The target is Redoxin from Dikarya; the sequence may be one domain of the protein: MADLIHKLKHGGGHIKEGSALKSGILLKENNPEQGTIKLGDLVGRNLIIGIPGAFTPPCSSHVPGYVQHYDAFVQKGIKDIYVVAVNDAFVTMAWKEKLGASASQVHFLADDDGSFTSEVGMLFDAKGLLGNKRSKRYVLVVDDGIVKHVFVESEVANVEVTKAENVLGKI

The starting binder, a 71-residue minibinder: SRELLRDYRRQLRELFMAFAIVMADFAEDIARAESRGDRRAVRSLSEQVEESIITFPQELRKIVMNYLRNQ

Modelled complex:
């Protein structure tokens, strides 16, 4: 049933502007054993940044831009910024520290079973490089759970439309 | 066989129910977008509705043709 709903709703693609995020999907932040963050239930305007994998060179050059520009996003009305990867939370927590972002207000979330990434239609088969299905590189601007803007890279290794400076200039 | 027919009937019910849910969800999302004057969202949602309308018969065809091939 859920797979049919997703296929019919997204047409084999990804979530579009105007769609509501699904309520109740839990992601892990600071506890590898327990999800605590429900992206579909957030209030206010938030950024959700999907990336193919923590520690990879493109992601490690991409995400620091959002850490550095955090205050600029807040000045434009963004409440919080959430980075999401199909990794376990041990990995995402270690990566946040490796990037020197431990004091940052940017949230690093693990979508370890890929439930959120699947729901928004952003999974891709990264078996050849990363060994499993991972996330496309995307940014969602979400206002009280409703998607307002969608930025998706045509190639997962590219950091162009999802670059922090580009997104900041278009919100 | 009876098992094939039961499975076929189940698959049809699930597909039509899923489509009804999706169409209702789009209608609610469109109504909310219209009430806030969000014309870009209305346009985007309308395009998604059209994509879903195209996808539905493709899924229906798979179920029907699989049943006909295996009876």
């Amino acid at each position: 049933m859920a797979d049919l709903i997703h296929k019919l709703k997204h047409g084999g693609g990804h979530i579009k502007e105007g769609s509501a995020l699904k309520s109740g999907i839990l992601l892990k932040e600071n506890n590898p054993e327990q999800g605590t963050i429900k992206l579909g239930d957030l209030v206010g305007r938030n950024l959700i940044i999907g990336i193919p994998g923590a520690f990879t060179p493109p992601c490690s050059s991409h995400v620091p831009g959002y850490v550095q520009h955090y205050d600029a996003f807040v000045q434009k009305g963004i409440k919080d910024i959430y980075v999401v990867a199909v990794n376990d939370a041990f990995v995402t927590m270690a990566w946040k520290e490796k990037l020197g972002a431990s004091a940052s207000q940017v949230h690093f979330l693990a979508d370890d079973d890929g439930s959120f990434t699947s729901e928004v239609g952003m999974l891709f088969d990264a078996k050849g490089l990363l060994g499993n299905k991972r996330s496309k590189r995307y940014v969602l601007v979400v206002d009280d759970g409703i998607v307002k803007h969608v930025f998706v890279e045509s190639e997962v290794a590219n950091v162009e439309v999802t670059k922090a400076e580009n997104v900041l200039g278009k919100i | 066989s009876r098992e094939l027919l039961r499975d076929y009937r189940r698959q049809l019910r699930e597909l039509f129910m899923a489509f009804a849910i999706v169409m209702a969800d789009f209608a609610e999302d469109i109504a909310r977008a219209e009430s806030r004057g969000d014309r870009r969202a209305v346009r985007s949602l309308s395009e998604q509705v059209e994509e879903s309308i195209i996808t539905f018969p493709q899924e229906l065809r798979k179920i029907v043709m699989n049943y006909l091939r295996n009876q």

Both the structures and the rankings described here are a computer model's view of the interface, not lab results.

## Variant 1: R36E and E59N

Two mutations came together. R36E, near the end of the binder's first helix, replaced a positive side chain with a negative one. E59N, late in the second helix, replaced a negative side chain with a neutral amide. The model had not settled on a placement for the starting design, so there are no dependable earlier contacts to describe.

This variant ranked better and became the reference. In its predicted pose, the binder's Asn59 hydrogen-bonded to the target's Lys7 and lay against Leu8, while Glu36 made only slight contact with Lys148. Glu36 and Lys148 carry opposite charges, which may have helped, but the two mutations cannot be separated.

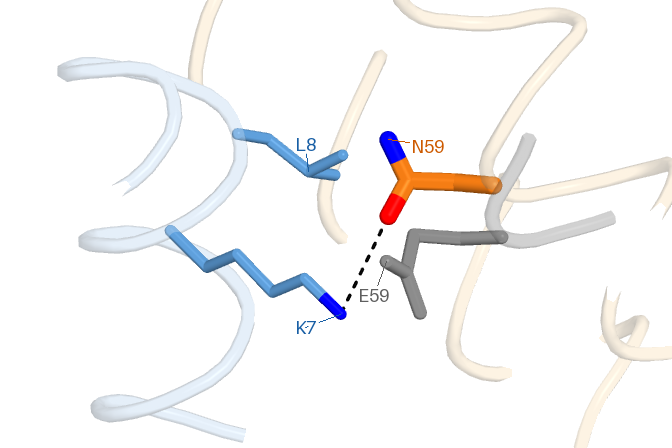
Close-up of E59N beside the target's Lys7 and Leu8, with the old side chain in gray, the new one in orange and the target's residues in blue. Each close-up shows one of several predicted models, with close polar atoms joined by dashes; some don't hold up in repeat predictions, and the text doesn't count them.

## Variant 2: D38Q and L45A

Asp38, in the loop between the binder's helices, formed a salt bridge with the target's Lys148. Leu45, in the second helix, sat against the target's Gly18. D38Q removed a charge, and L45A trimmed a nonpolar side chain to a stub.

The variant ranked far worse, and the reference stayed in place. The model no longer gave a dependable pose, so the new residues have no contacts to report. Neutral Gln38 cannot form a salt bridge with Lys148, and Ala45 offers less surface; either loss may have contributed.

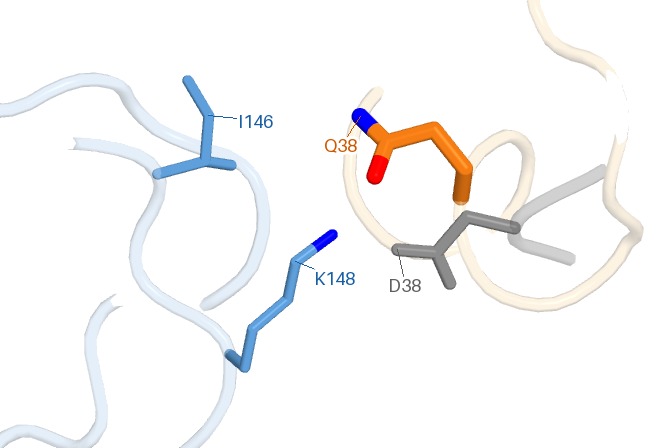
Close-up of D38Q, laid onto the earlier design's pose, with the target's Ile146 and Lys148.

## Variant 3: F26R, A41L and L45F

Phe26, in the first helix, lay against the target's Lys9. In the second helix, Ala41 made light contact with the target's Gly18, and Leu45 packed against the same glycine. The mutations put a positive charge at 26 and larger nonpolar side chains at 41 and 45.

Again the ranking was far worse, with no reliable placement, and the reference was kept. Arg26 would bring a positive charge toward positively charged Lys9, a likely problem. The larger residues at 41 and 45 were not tested apart from it.

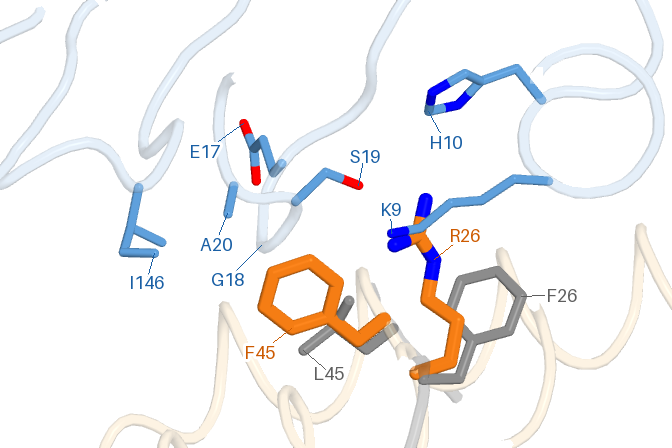
Close-up of L45F and F26R, laid onto the earlier design's pose, with target residues including Lys9, Gly18 and Ala20.

## Variant 4: R40T and L45I

Arg40, early in the second helix, had a salt bridge with the target's Glu17 and a hydrogen bond to His149. Leu45 still packed against Gly18. R40T gave up the long charged side chain, while L45I exchanged one nonpolar residue for another of the same size.

The reference held, as this variant ranked far worse and its pose was lost. Thr40 has no charge to pair with Glu17, which is probably part of the cost, though L45I may have added to it.

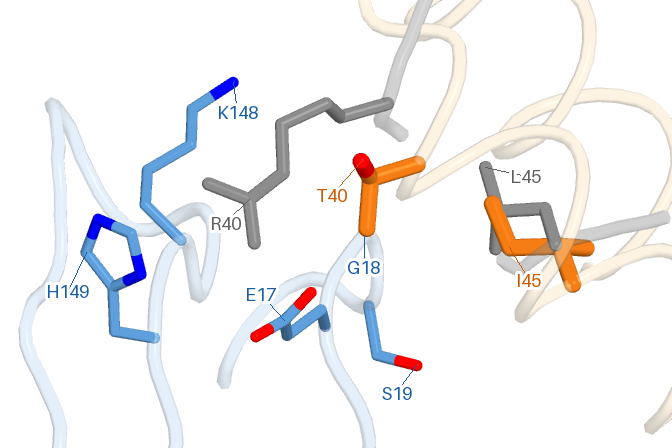
Close-up of L45I and R40T with target residues including Glu17, Gly18 and His149.

## Variant 5: F19L, D29E and Q48N

Phe19, in the first helix, lightly touched the target's Leu8. Asp29, farther along that helix, formed a salt bridge with Lys9. Gln48, in the second helix, packed on Lys16 and hydrogen-bonded to Ser19 and to the backbone of Glu17. These mutations look conservative: one nonpolar residue for another, one acid for another, one amide for another.

Even so, the predicted result was far worse, without a trustworthy pose, and the reference did not change. All three alter side-chain size, so a poorer fit is a reasonable guess, but the contacts do not show which change mattered.

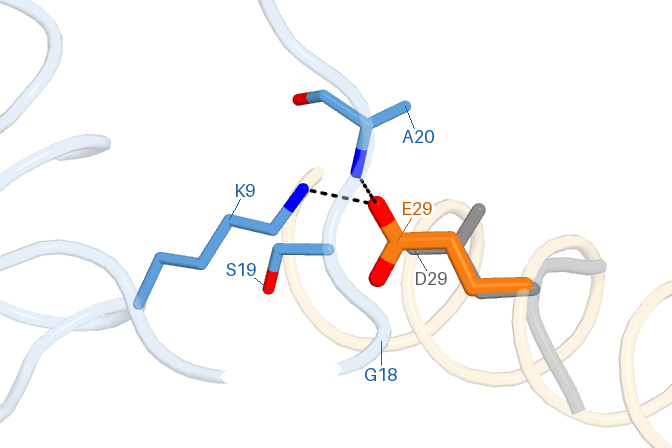
Close-up of D29E with the target's Lys9, Gly18, Ser19 and Ala20.

## Variant 6: M17L, R32T and A41H

Met17, in the first helix, packed against the target's Met1. Arg32, nearer that helix's end, lay along Ile146, and Ala41 brushed Gly18 from the second helix. M17L was a mild nonpolar exchange, R32T removed a long charged side chain, and A41H added a polar ring.

This variant fell far below the reference, which was retained, and no dependable contacts remained. Thr32 is much shorter than arginine and may not cover Ile146 as well, but any of the three could have been responsible.

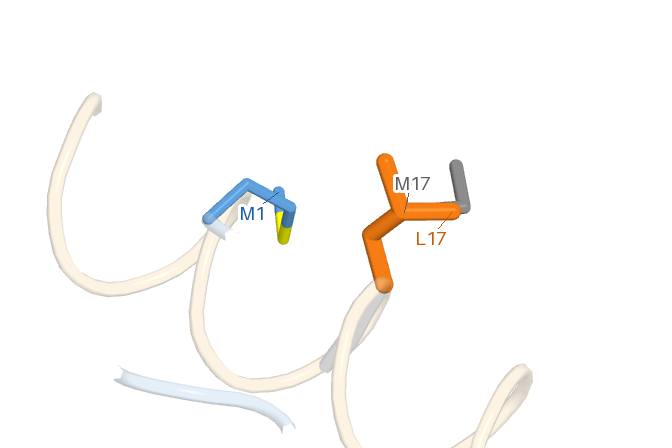
Close-up of M17L, laid onto the earlier design's pose, with the target's Met1.

## Variant 7: R40E and Q48E

Both mutations fell in the second helix. Arg40 had its salt bridge with the target's Glu17 and its hydrogen bond to His149; Gln48 touched Lys16, Glu17 and Ser19. Each position received a glutamate.

The variant ranked far worse, its placement became uncertain, and the reference carried on. R40E would set one negative charge against another at Glu17, which likely hurt. Whether Glu48 helped or harmed is hidden by the pairing.

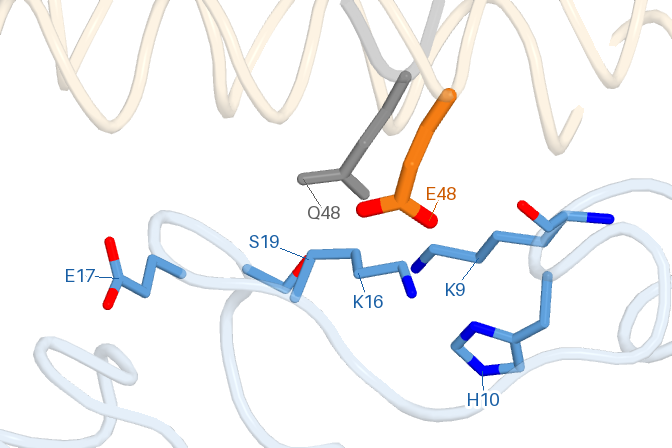
Close-up of Q48E with target residues including Lys16, Glu17 and Ser19.

## Variant 8: I21L

A single mutation in the middle of the first helix. Ile21 packed against the target's Ile5, and leucine has the same size and the same nonpolar character.

The two designs ranked about level, so the reference stayed. Leu21 still met Ile5, though more lightly. With size and polarity preserved, a near tie is unsurprising.

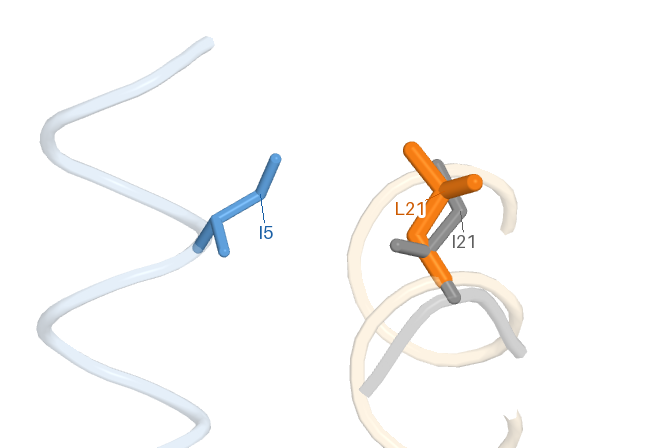
Close-up of I21L with the target's Ile5.

## Variant 9: A18E, E36L and R40H

Ala18, in the first helix, nestled against the target's Leu4 and Ile5. Glu36 made slight contact with Lys148, and Arg40 kept its contacts with Glu17 and His149. The mutations put a charge at 18, removed one at 36, and gave 40 a shorter side chain.

This combination ranked far worse and lost its confident pose, leaving the reference untouched. A charged Glu18 seems poorly suited to nonpolar Leu4 and Ile5, although the other two changes could also have contributed.

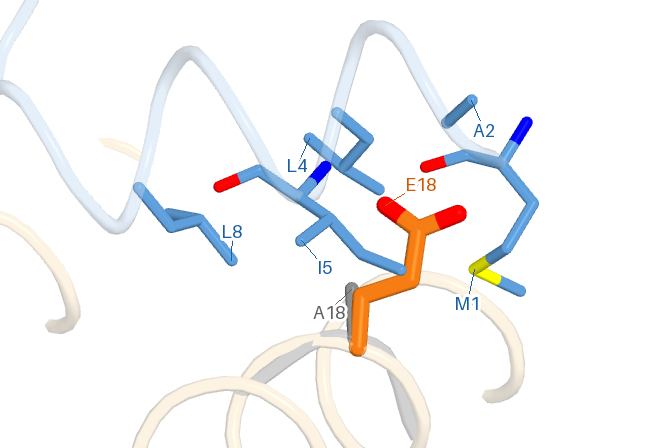
Close-up of A18E, laid onto the earlier design's pose, with target residues including Leu4 and Ile5.

## Variant 10: E14M and A18M

Glu14, in the first helix, packed on the target's Met1, and Ala18 sat against Leu4 and Ile5. Methionine replaced both, making each position nonpolar and position 18 much larger.

The ranking dropped far below the reference, which remained, and the model lost confidence in the placement. Met18 matches its neighbors in polarity, so its size is the likelier difficulty there. E14M came with it, however, and may share the blame.

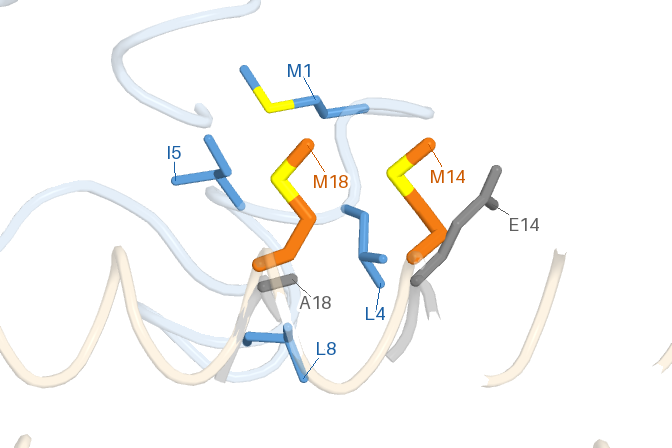
Close-up of A18M and E14M with the target's Met1, Leu4, Ile5 and Leu8.

## Variant 11: E36R, R39E and L45F

E36R restored the starting residue at a position that had lightly touched the target's Lys148. R39E reversed a charge at the start of the second helix, where Arg39 had no steady target contact. L45F enlarged the side chain packed on Gly18.

This variant ranked better and became the new reference, with a shifted pose. The binder's Phe45 now packed on the target's Ala20 and Leu21, Arg36 lightly touched Ser23, and Glu39 still had no steady contact. Asp29 exchanged its salt bridge with Lys9 for one with Lys22, and Arg40 packed on Ile146. Arg32 left Ile146 and came near the like-charged Lys22, while Val22 lost its contact with Leu8. Phe45's larger nonpolar surface may have helped, but the gain belongs to the set.

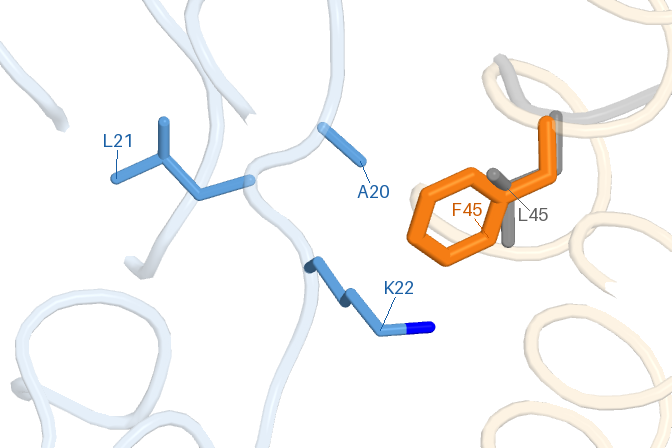
Close-up of L45F, with the old binder laid onto the new pose, beside the target's Ala20, Leu21 and Lys22.

## Variant 12: V22F

Val22, in the first helix, packed on the target's Ile5 and Lys9. This lone mutation replaced it with a much larger aromatic residue.

It ranked far worse, and the reference was kept. No reliable pose remained, and here the drop can be assigned to one change. Both residues are nonpolar, so Phe22 was probably too bulky for this spot.

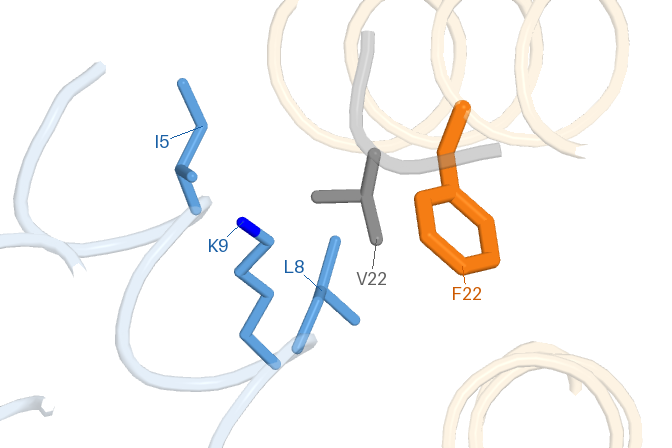
Close-up of V22F, laid onto the earlier design's pose, with the target's Ile5, Leu8 and Lys9.

## Variant 13: R32L and S44T

Arg32, in the first helix, sat near the target's Lys22, like charge facing like. Ser44, in the second helix, hydrogen-bonded to the backbone of Gly18 and Ala20 and packed on Ser19 and Ala20. R32L removed the charge, and S44T kept the hydroxyl but added bulk.

The outcome was far worse than the reference, which stayed, and the contacts could no longer be trusted. The extra bulk of Thr44 may have crowded a close contact, yet R32L could equally be involved.

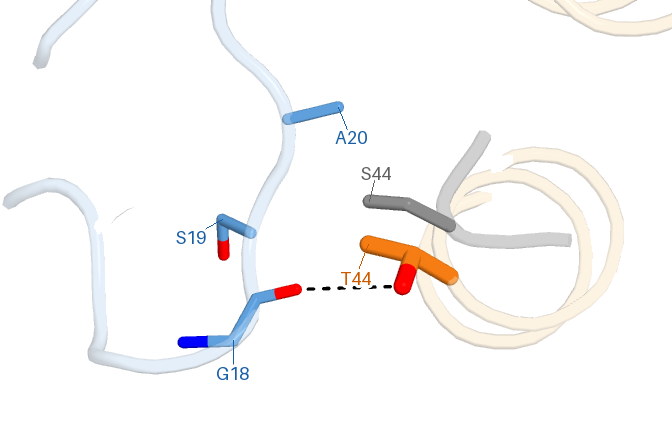
Close-up of S44T with the target's Gly18, Ser19 and Ala20.

## Variant 14: A18Y and T55W

Ala18 packed on the target's Leu4, and Thr55, in the second helix, on Leu8. Large aromatic residues replaced both.

The model ranked this variant far worse, with no settled placement, so the reference stood. Two small side chains became very large ones, and crowding is the natural suspicion, at either site or both.

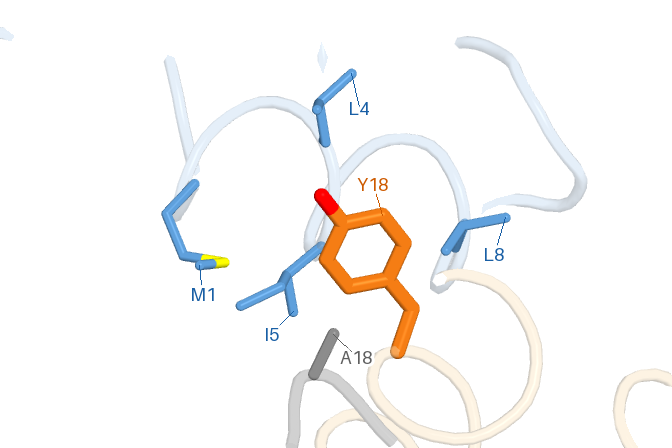
Close-up of A18Y with the target's Met1, Leu4, Ile5 and Leu8.

## Variant 15: E14W, S44Y and F45L

Glu14 packed on the target's Met1, Ser44 held its hydrogen bonds to the backbone of Gly18 and Ala20, and Phe45 covered Ala20 and Leu21. The mutations brought large aromatics to 14 and 44 and returned 45 to its starting leucine.

Far worse was the verdict, the pose was gone, and the reference remained. Tyr44 is much bulkier than serine, a plausible source of trouble, but three changes at once leave the cause open.

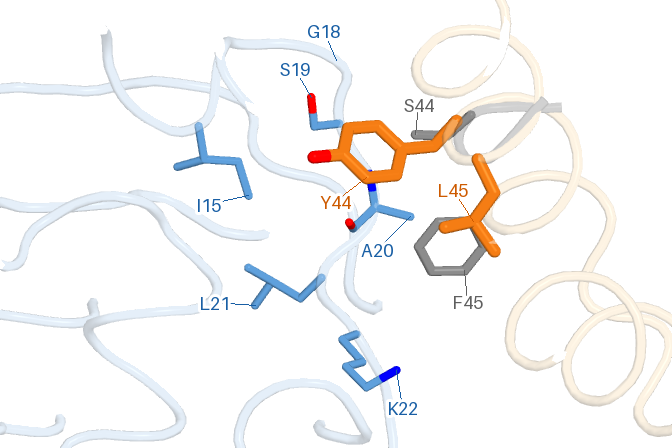
Close-up of S44Y and F45L, laid onto the earlier design's pose, with target residues including Gly18, Ala20 and Leu21.

## Variant 16: A18H, Q48E and N59S

Ala18 packed on the target's Leu4. Gln48 now made only light contact with Ser19 and Ala20, and Asn59 lay against Lys7. The mutations introduced a polar ring at 18, a negative charge at 48 and a shorter side chain at 59.

The variant ranked far below the reference, which was unchanged, and its placement was unclear. His18 is both larger and more polar than alanine, a likely mismatch with Leu4, but its share cannot be isolated.

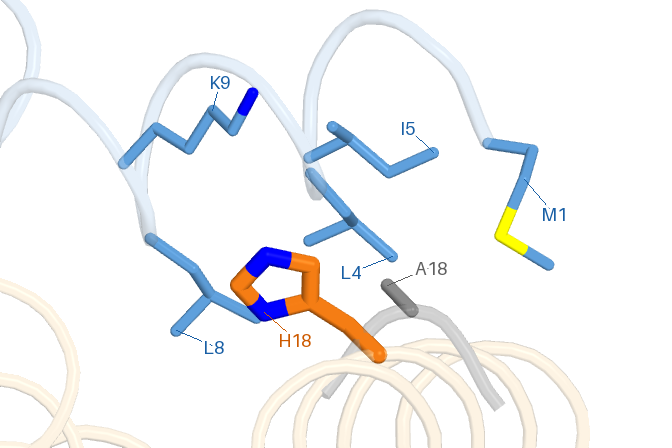
Close-up of A18H, laid onto the earlier design's pose, with target residues including Leu4 and Ile5.

## Variant 17: A18R and S52N

Ala18 again faced the target's Leu4, while Ser52, in the second helix, hydrogen-bonded to the backbone of Leu8. A18R brought a long, charged side chain; S52N brought a larger polar one.

This pair ranked far worse, without a confident pose, and the reference was retained. Arg18's charge and length probably suit nonpolar Leu4 badly, though S52N may also have disturbed its contact.

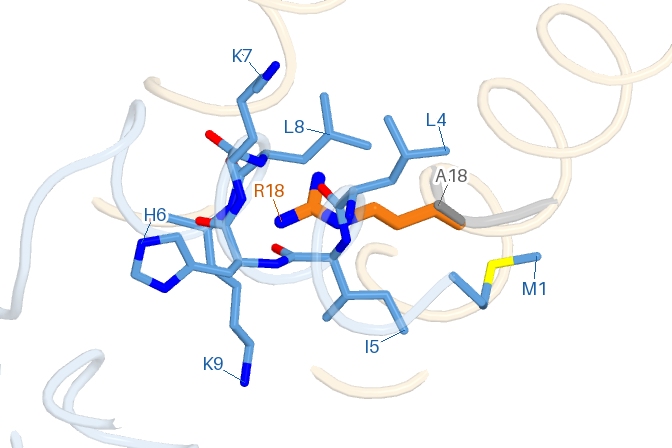
Close-up of A18R, laid onto the earlier design's pose, with target residues including Leu4, Ile5 and Leu8.

## Variant 18: N59E

Asn59, late in the second helix, packed on the target's Lys7. This single mutation restored the glutamate of the starting design.

The variant ranked far better and became the reference. Glu59 still packed on Lys7, now with a charge opposite to the lysine's, a likely advantage. Elsewhere, the binder's Leu15 lost its contact with Leu8, and its Lys62 came near like-charged Lys7, so the listed contacts do not fully explain so large a gain. E59N had been part of an improvement earlier, but alongside R36E and in a different pose.

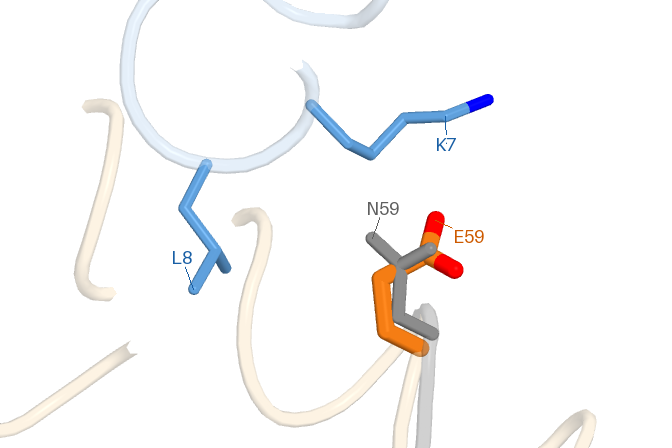
Close-up of N59E with the target's Lys7 and Leu8.

## The best design

The last variant is the best overall, ranked far better than the start. With positions 36 and 59 back to their original residues, it differs from the starting design only by R39E and L45F.

The final sequence: SRELLRDYRRQLRELFMAFAIVMADFAEDIARAESRGDERAVRSFSEQVEESIITFPQELRKIVMNYLRNQ

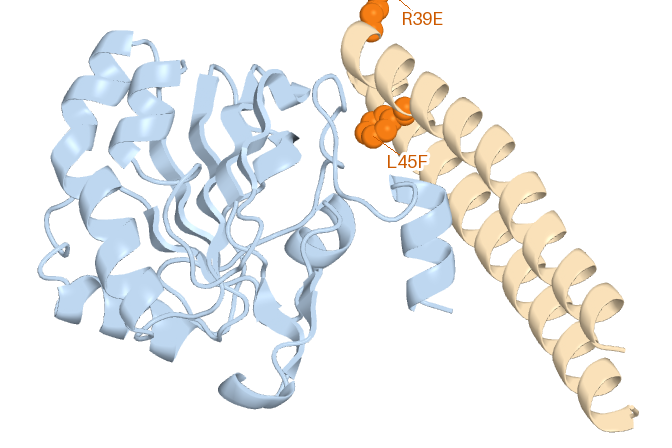
The whole final complex, with the target in pale blue, the binder in pale orange, and side chains that differ from the start as orange spheres.

## What this target wants from a binder

The predictions favor a first helix that lays nonpolar side chains along the target's Met1, Leu4, Ile5 and Leu8. Met17, Phe19, Ile21 and Val22 do this in the final design. Position 21 accepts leucine about equally well, but position 22 should stay smaller than phenylalanine. Alanine looks best at 18: every larger replacement tried there ranked far worse, though always with other mutations.

Charge should answer the target's lysines. Asp25 and Asp29 pair with Lys22, Asp25 also with Lys9, and Glu59 suits Lys7, where the single change from asparagine gave a large predicted gain. Arg40 pairs with the target's Asp144; its replacements all failed, but in company and in an earlier pose.

On the second helix, small Ser44 and Ser52 reach the target's backbone at Gly18, Ala20 and Leu8, and bulkier substitutes are best avoided, with the same caution about combined changes. Phe45 covers Ala20 and Leu21 in the final pose, yet phenylalanine there also appeared in a failed combination, so its value seems to depend on its surroundings.